The binder described here, a nanobody, covered a patch of the Holliday junction resolvase RusA from Deinococcus where a helix lies beside a strand and its neighboring loops. The strand offers a tryptophan and a proline, while the helix presents histidines, a leucine, a glutamine and a glutamate.

Target sequence: MLSLWIPGEALSLNNAYFNRRGGGRTLTPEGRAFKAHVKHLVLQERPALPARGRLALTLQFHGHWETKAGEPRRRDLSNAVKLLEDALFDALGMDDCRVRALSVTATQSDTPGMFVRLETI

Starting nanobody: QVQLQESGGGLVQAGGSLRLSCAASGSVISRAQVTWYRQAPGKQREWVATMYKSGKTYYASSVEGRFTLSRDNAKNTVYLQMNSLKPEDTAVYYCNLFLDPTQYWGQGTQVTVSS

Predicted structure:
């Protein structure tokens, strides 16, 4: 099992990459720092995950997801998920196709951060 | 149950220094992820710096090079050394301790940087 708390607001995909002429994408300095940050956490935790089998992934994005009136802000949750998932599985050296249960929430919170849990099914 | 107490806040002139402390009850600092957040009046709470269990430190870009985390496991305390302070650093500073799956918070300490 792996469990992480990554402090700070979720970095959007647009802030993590920029498009190159001729196609493809290049990581921004912020995107590279984020991926390095996730890699450090994975290495620190040394998760005992099996090399094969199915996994459940839980992602919780905490921060300013709502207006003062309690309405959803215009923030793209799926882009935040893609960036965090890419960083996580790159750091694990593992194929995300093993994920067979995915839970994602965005929570209005005064404590910006991202909670990650990865566990066997 | 872990209790946290921040201290070391106060009034300082721009260019000055302060050292904040976050003392935890029990011998938990070496096993915990310790994060400083800050919140200025009318602003969202923002991440400042984190020390991971390994002792590795990460900083928000606005404070990198000026702020330094350290810890003393024997005193169960994390320190935030804040140098070259700017009026923009004025905020209540909160210590957060993550011991999976639980987070613990202190009450905050006021830092005021005058020009």
């Amino acid at each position: 099992m792996l469990s992480l708390w990554i402090p700070g607001e979720a970095l959007s995909l647009n802030n993590a990459y920029f498009n190159r002429r001729g196609g493809g994408r290049t990581l921004t300095p912020e995107g590279r720092a984020f991926k390095a940050h996730v890699k450090h956490l994975v290495l620190q935790e040394r998760p005992a995950l099996p090399a094969r089998g199915r996994l459940a992934l839980t992602l919780q994005f905490h921060g300013h997801w709502e207006t003062k009136a309690g309405e959803p802000r215009r923030r793209d949750l799926s882009n935040a998920v893609k960036l965090l998932e890419d960083a996580l599985f790159d750091a694990l050296g593992m194929d995300d196709c093993r994920v067979r249960a995915l839970s994602v929430t965005a929570t209005q919170s005064d404590t910006p951060g991202m909670f990650v849990r990865l566990e066997t099914i | 149950q872990v209790q946290l107490q921040e201290s070391g806040g106060g009034l300082v002139q721009a260019g000055g220094s302060l050292r904040l402390s976050c003392a935890a009850s029990g011998s938990v600092i070496s096993r915990a992820q310790v994060t400083w957040y800050r919140q200025a009046p009318g602003k969202q709470r923002e991440w400042v710096a984190t020390m991971y269990k390994s002792g590795k430190t990460y900083y928000a870009s606005s404070v990198e090079g000026r702020f330094t985390l350290s810890r003393d496991n024997a005193k169960n305390t994390v320190y935030l050394q804040m140098n070259s302070l700017k009026p923009e650093d004025t905020a209540v500073y909160y210590c957060n301790l993550f011991l999976d799956p639980t987070q613990y918070w202190g009450q905050g300490t006021q830092v005021t940087v005058s020009s």

All structures and binding outcomes below were predicted by computation, and none was measured. Residues are numbered sequentially along each chain, not by an antibody scheme. Each variant was made from the best design so far, called the parent.

The first variant was Q33->N + Y52->N + K53->R. In CDR1, Q33 hydrogen-bonded to the backbone of target W5. In CDR2, Y52 bonded to target H37 and lay against H40 and L41, while K53 contacted target Q44 and formed a salt bridge with E45. The variant ranked far worse. No reliable pose emerged, so contacts could not explain the drop.

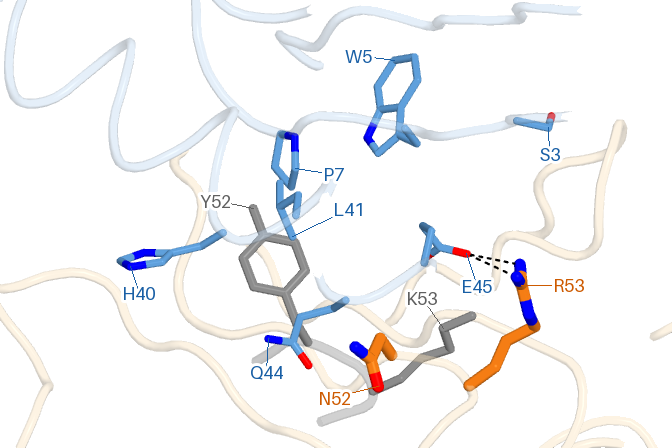
Y52->N and K53->R near target H40, L41, Q44 and E45, with old side chains gray, new ones orange and target residues blue. Dashes in these pictures mark polar contacts in a single prediction; the text counts only contacts that most of the models share.

In K53->L + S54->V + F98->I, the same lysine was replaced along with S54, which hydrogen-bonded to target H40 and Q44, and F98 of CDR3, which rested on target W5. This was computed to be strongly unfavorable, again without a trustworthy pose. Losing polar partners for the helix may have contributed.

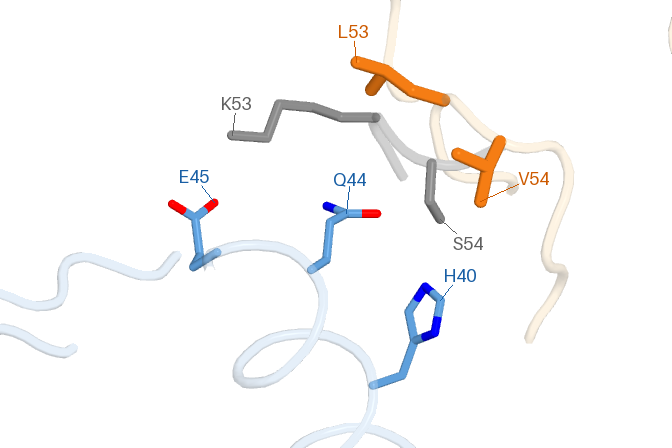
K53->L and S54->V beside target H40, Q44 and E45.

Y58->H changed a CDR2 ring that leaned on target H37 and H40. The ranking hardly moved, and the parent stayed. Histidine kept touching H37 and added a hydrogen bond to it, perhaps offsetting the lost H40 contact.

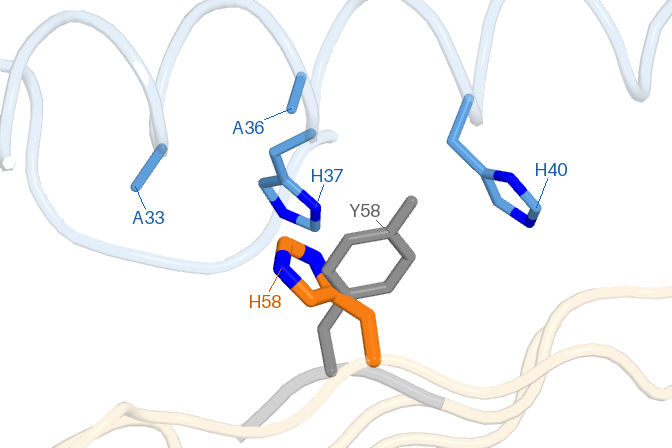
Y58->H beside target H37 and H40.

F98->Y added a hydroxyl to the ring resting on target W5. It ranked better and became the parent. Tyrosine lay against W5 just as phenylalanine had, with no new hydrogen bond, so the contacts left the gain unexplained.

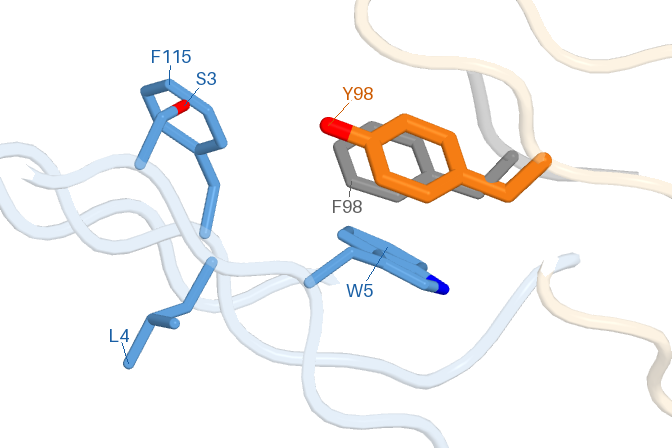
F98->Y near target L4 and W5.

Further along CDR3, Q103->L replaced a glutamine that only grazed target W5 and T111. The result was about level with the parent and was not kept. Leucine settled against W5, a reasonable nonpolar pairing that apparently added little by itself.

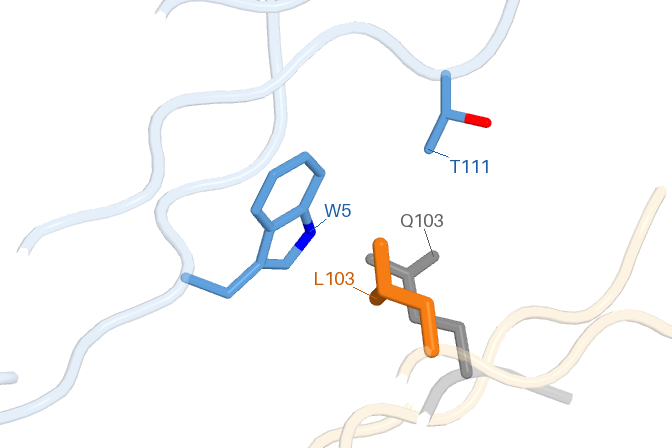
Q103->L near target W5 and T111.

Y52->T shortened the residue that bonded to target H37 and touched L41. This variant ranked far worse. Threonine hydrogen-bonded to target Q44 instead, and binder S54 lost its own bonds to that glutamine. The small polar side chain probably left part of the helix uncovered while disturbing its neighbor.

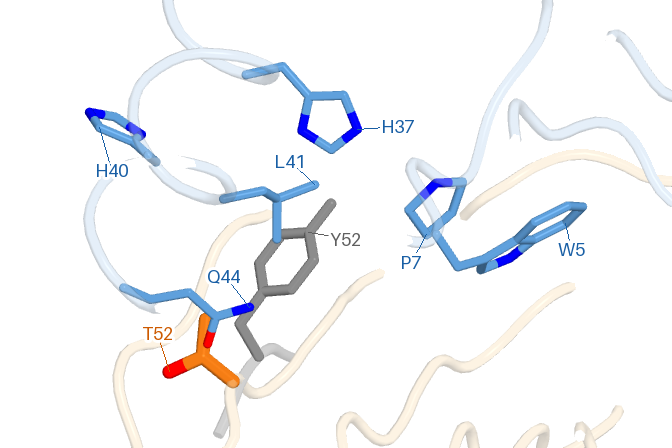
Y52->T among target H37, H40, L41 and Q44.

Next came K53->G + Y58->I + D100->A. K53 had paired with target E45, Y58 had covered target H37 and H40, and D100 in CDR3 had brushed target S3. The combination was computed to be highly unfavorable. Glycine made no salt bridge, isoleucine reached only H37, and alanine had no lasting contact. The missing charge pair was a plausible cause, though it was not tested alone.

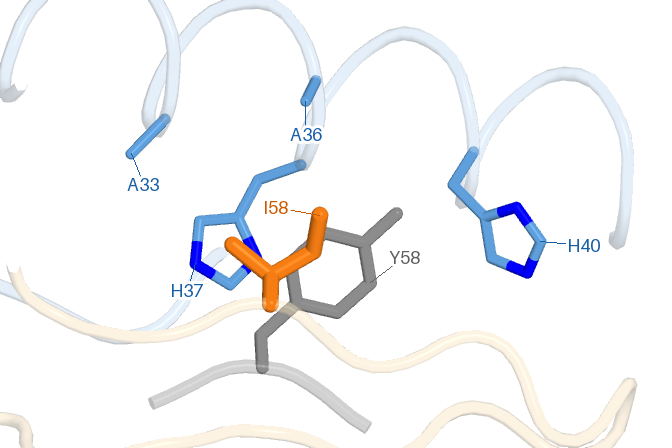
Y58->I beside target H37 and H40.

Q103->V revisited the glutamine at the fringe of target W5 and T111. It ranked worse. Valine made no consistent contact, perhaps being too short to reach the tryptophan as leucine had.

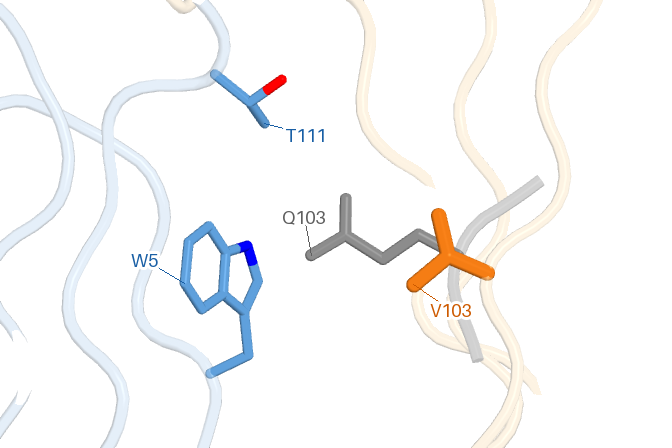
Q103->V near target W5 and T111.

S54->N + Y58->H + Q103->L altered the serine bonded to target H40 and Q44, the tyrosine on target H37 and H40, and the glutamine near target W5. The variant ranked better, and all three mutations were carried forward. L103 lay on W5 and H58 on H37, while N54 had no stable partner. Binder Q33 also gained a hydrogen bond to target Q44. Since the histidine and leucine had each been neutral alone, the benefit presumably came from the asparagine or from the combination.

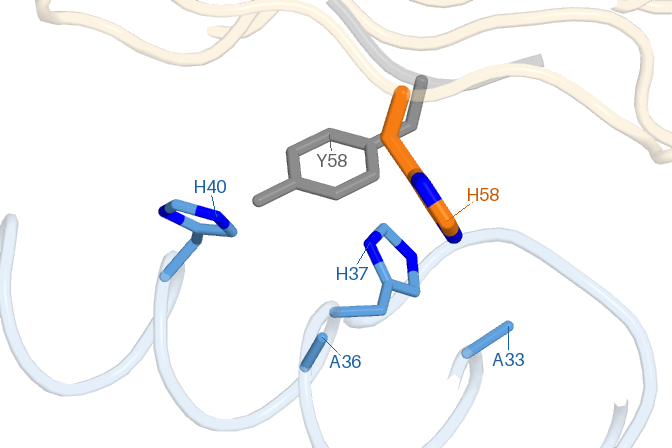
Y58->H with target A36, H37 and H40.

Y52->I put a branched hydrocarbon in place of the ring spanning target H37, H40 and L41. The ranking was essentially unchanged, so the parent remained. Isoleucine touched target Q44, while binder W47 reached H37 and binder H58 engaged both target histidines. These neighbors may have made up for the missing ring, which they had not done for threonine in the earlier parent.

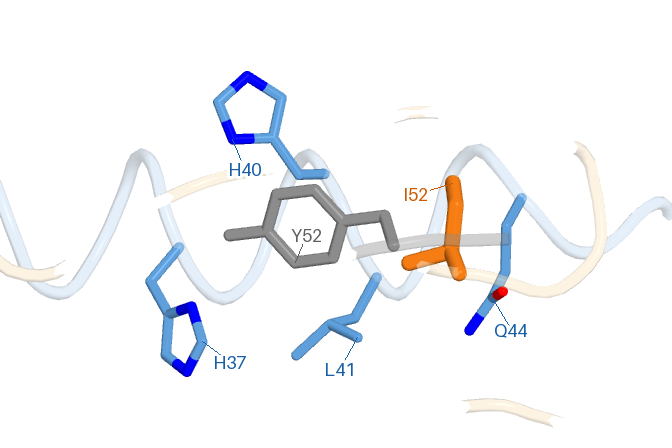
Y52->I among target H37, H40, L41 and Q44.

L103->R placed a charge where leucine had rested on target W5. It ranked far worse. Arginine still lay against W5, so the contacts offered no clear explanation, although holding a charged group partly away from water could be costly.

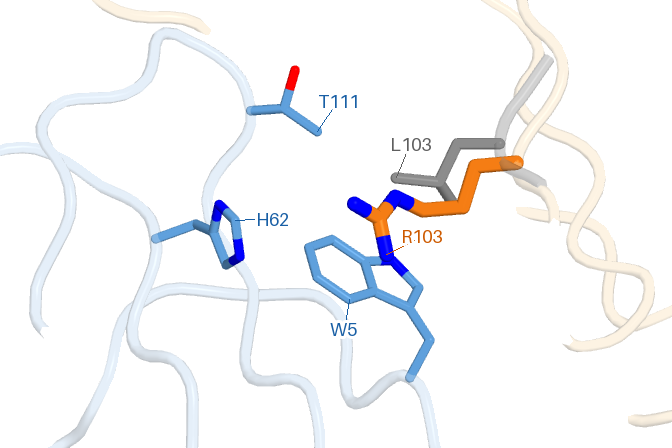
L103->R near target W5, H62 and T111.

T50->V + H58->V + Y98->K changed the residues touching target P7, H37, and L4 and W5, respectively. The computed effect was strongly unfavorable. Both valines merely skimmed H37. Lysine still lay along L4 and W5, but binder D100 now sat near the like-charged target E45. Lost ring surfaces and charge repulsion could each have mattered.

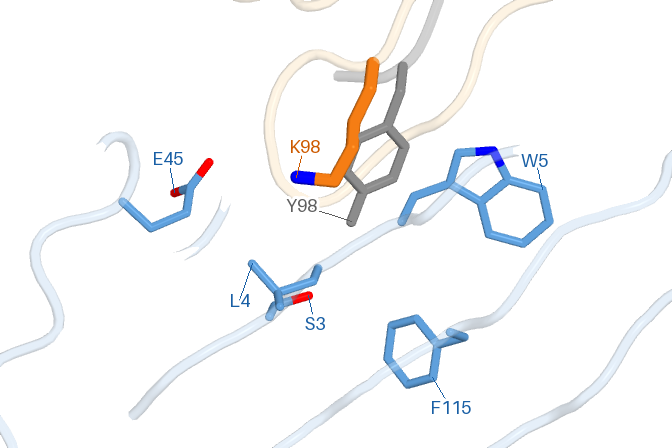
Y98->K near target L4, W5 and E45.

T50->A trimmed the CDR2 threonine that sat on target P7. This ranked worse. Alanine lost steady contact with the target, and binder Y52 let go of target H37, suggesting that threonine both filled space and helped seat the loop.

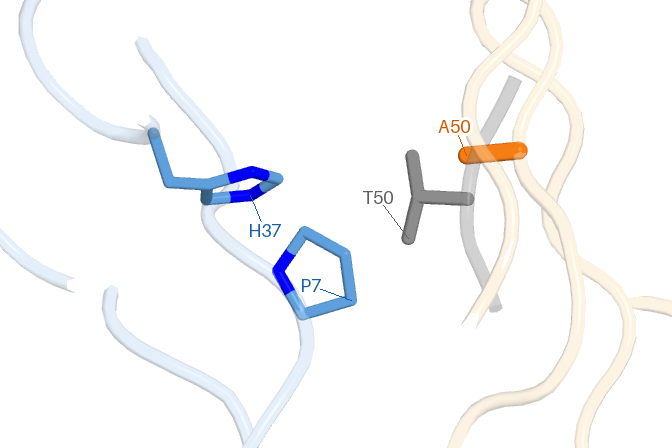
T50->A near target P7 and H37.

In Q33->N + K56->F + P101->N, the glutamine had bonded to target Q44 and the W5 backbone, the CDR2 lysine had grazed target H40, and the CDR3 proline had no regular contact. The set was computed to be unfavorable. N33 kept only the Q44 bond, F56 rested on H40, and N101 bonded to target S3. The new contacts may not have repaid the lost backbone bond or the proline's rigidity.

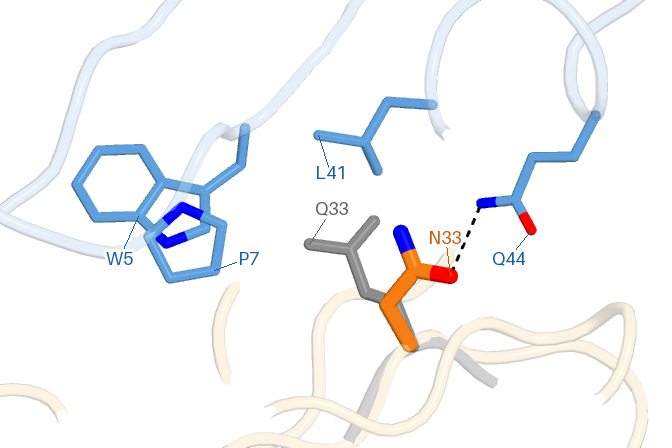
Q33->N near target W5 and Q44.

Q33->I + Y52->N + N54->S replaced that same glutamine, the tyrosine across target H37, H40 and L41, and an asparagine with no firm partner. It ranked far worse and could not be placed reliably on the target. Removing both the glutamine's hydrogen bonds and the tyrosine's bulk was a possible cause.

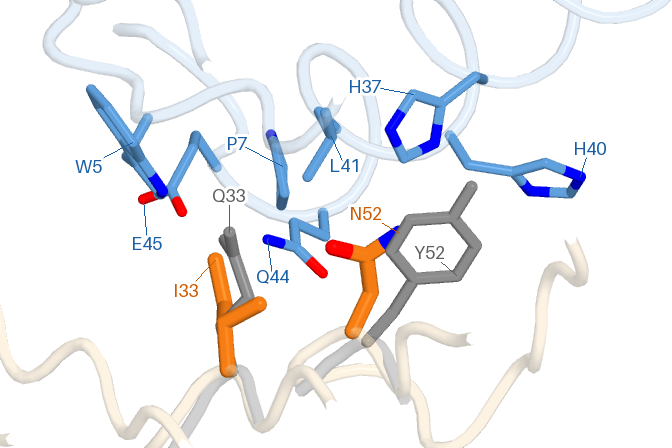
Y52->N and Q33->I, laid onto the earlier design's pose, near target W5, H37, L41 and Q44.

Y52->L + D100->E + L103->I changed the tyrosine on the helix, an aspartate bonded to target S3, and the leucine on target W5. The variant ranked worse. L52 touched target L41 and Q44, E100 met S3 without a hydrogen bond, and I103 stayed on W5. The lost bonds to target H37 and S3 may have contributed.

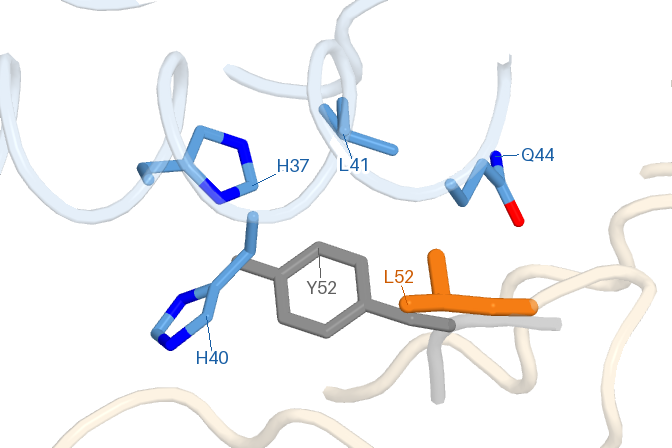
Y52->L among target H37, H40, L41 and Q44.

Q33->N + Y52->G + K56->F altered the glutamine bridging target W5 and Q44, the tyrosine on target H37, H40 and L41, and the lysine at the edge of H40. It ranked better and became the parent. F56 now spread over target H40, L41 and Q44, while G52 hardly touched the target. N33 and the N54 backbone bonded to target Q44, and binder W47 reached H37. With Y52 present, F56 had reached only H40, so glycine probably cleared room for the phenylalanine to take over the helix.

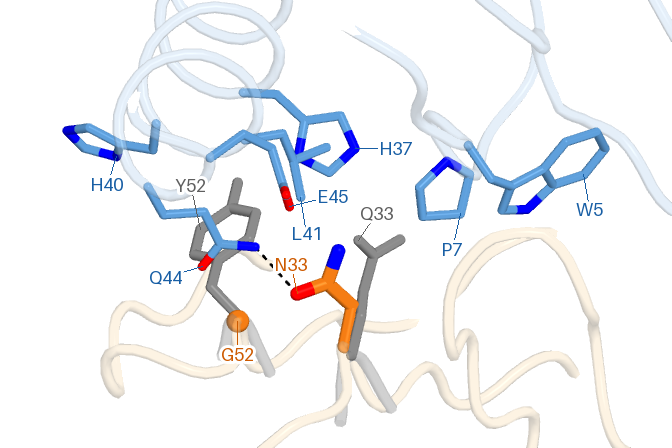
Q33->N and Y52->G near target W5, H40, L41 and Q44.

That variant was the best overall, ranking far better than the start with a confidently predicted interface. It carried Q33->N + Y52->G + S54->N + K56->F + Y58->H + F98->Y + Q103->L.

Final nanobody: QVQLQESGGGLVQAGGSLRLSCAASGSVISRANVTWYRQAPGKQREWVATMGKNGFTHYASSVEGRFTLSRDNAKNTVYLQMNSLKPEDTAVYYCNLYLDPTLYWGQGTQVTVSS

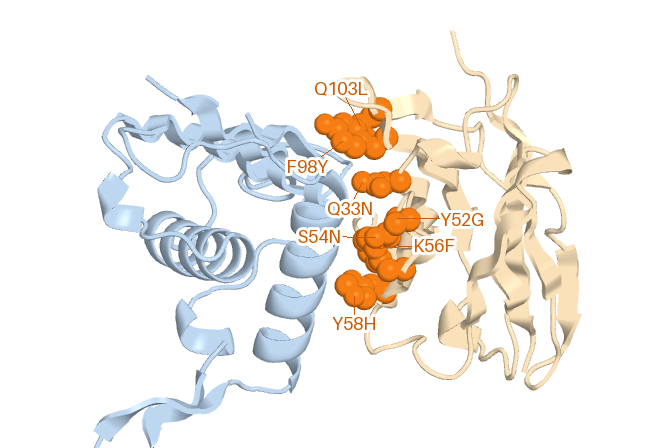
The whole final complex, with the target pale blue, the binder pale orange and side chains that differ from the start as orange spheres.

Against the target's strand, the predictions favored uncharged side chains around W5: tyrosine at binder position 98, and leucine at 103 over valine or arginine. Threonine at 50 suited target P7 better than alanine did. Binder T35 and W47 also covered that proline, and framework residues Y37, Q44, R45 and W105 met the target's loops, though none of these was varied.

Along the helix, the predictions favored an aromatic ring over target H40 and L41, best supplied by F56 together with G52 and N33. Polar partners surrounded it, with H58 facing the target histidines, N33 and N54 facing target Q44, and K53 pairing with target E45. Every variant that replaced K53 ranked far worse, although each carried other mutations too. The predictions also argued against a small polar residue at 52 with no replacement ring, and against positive charge beside target W5.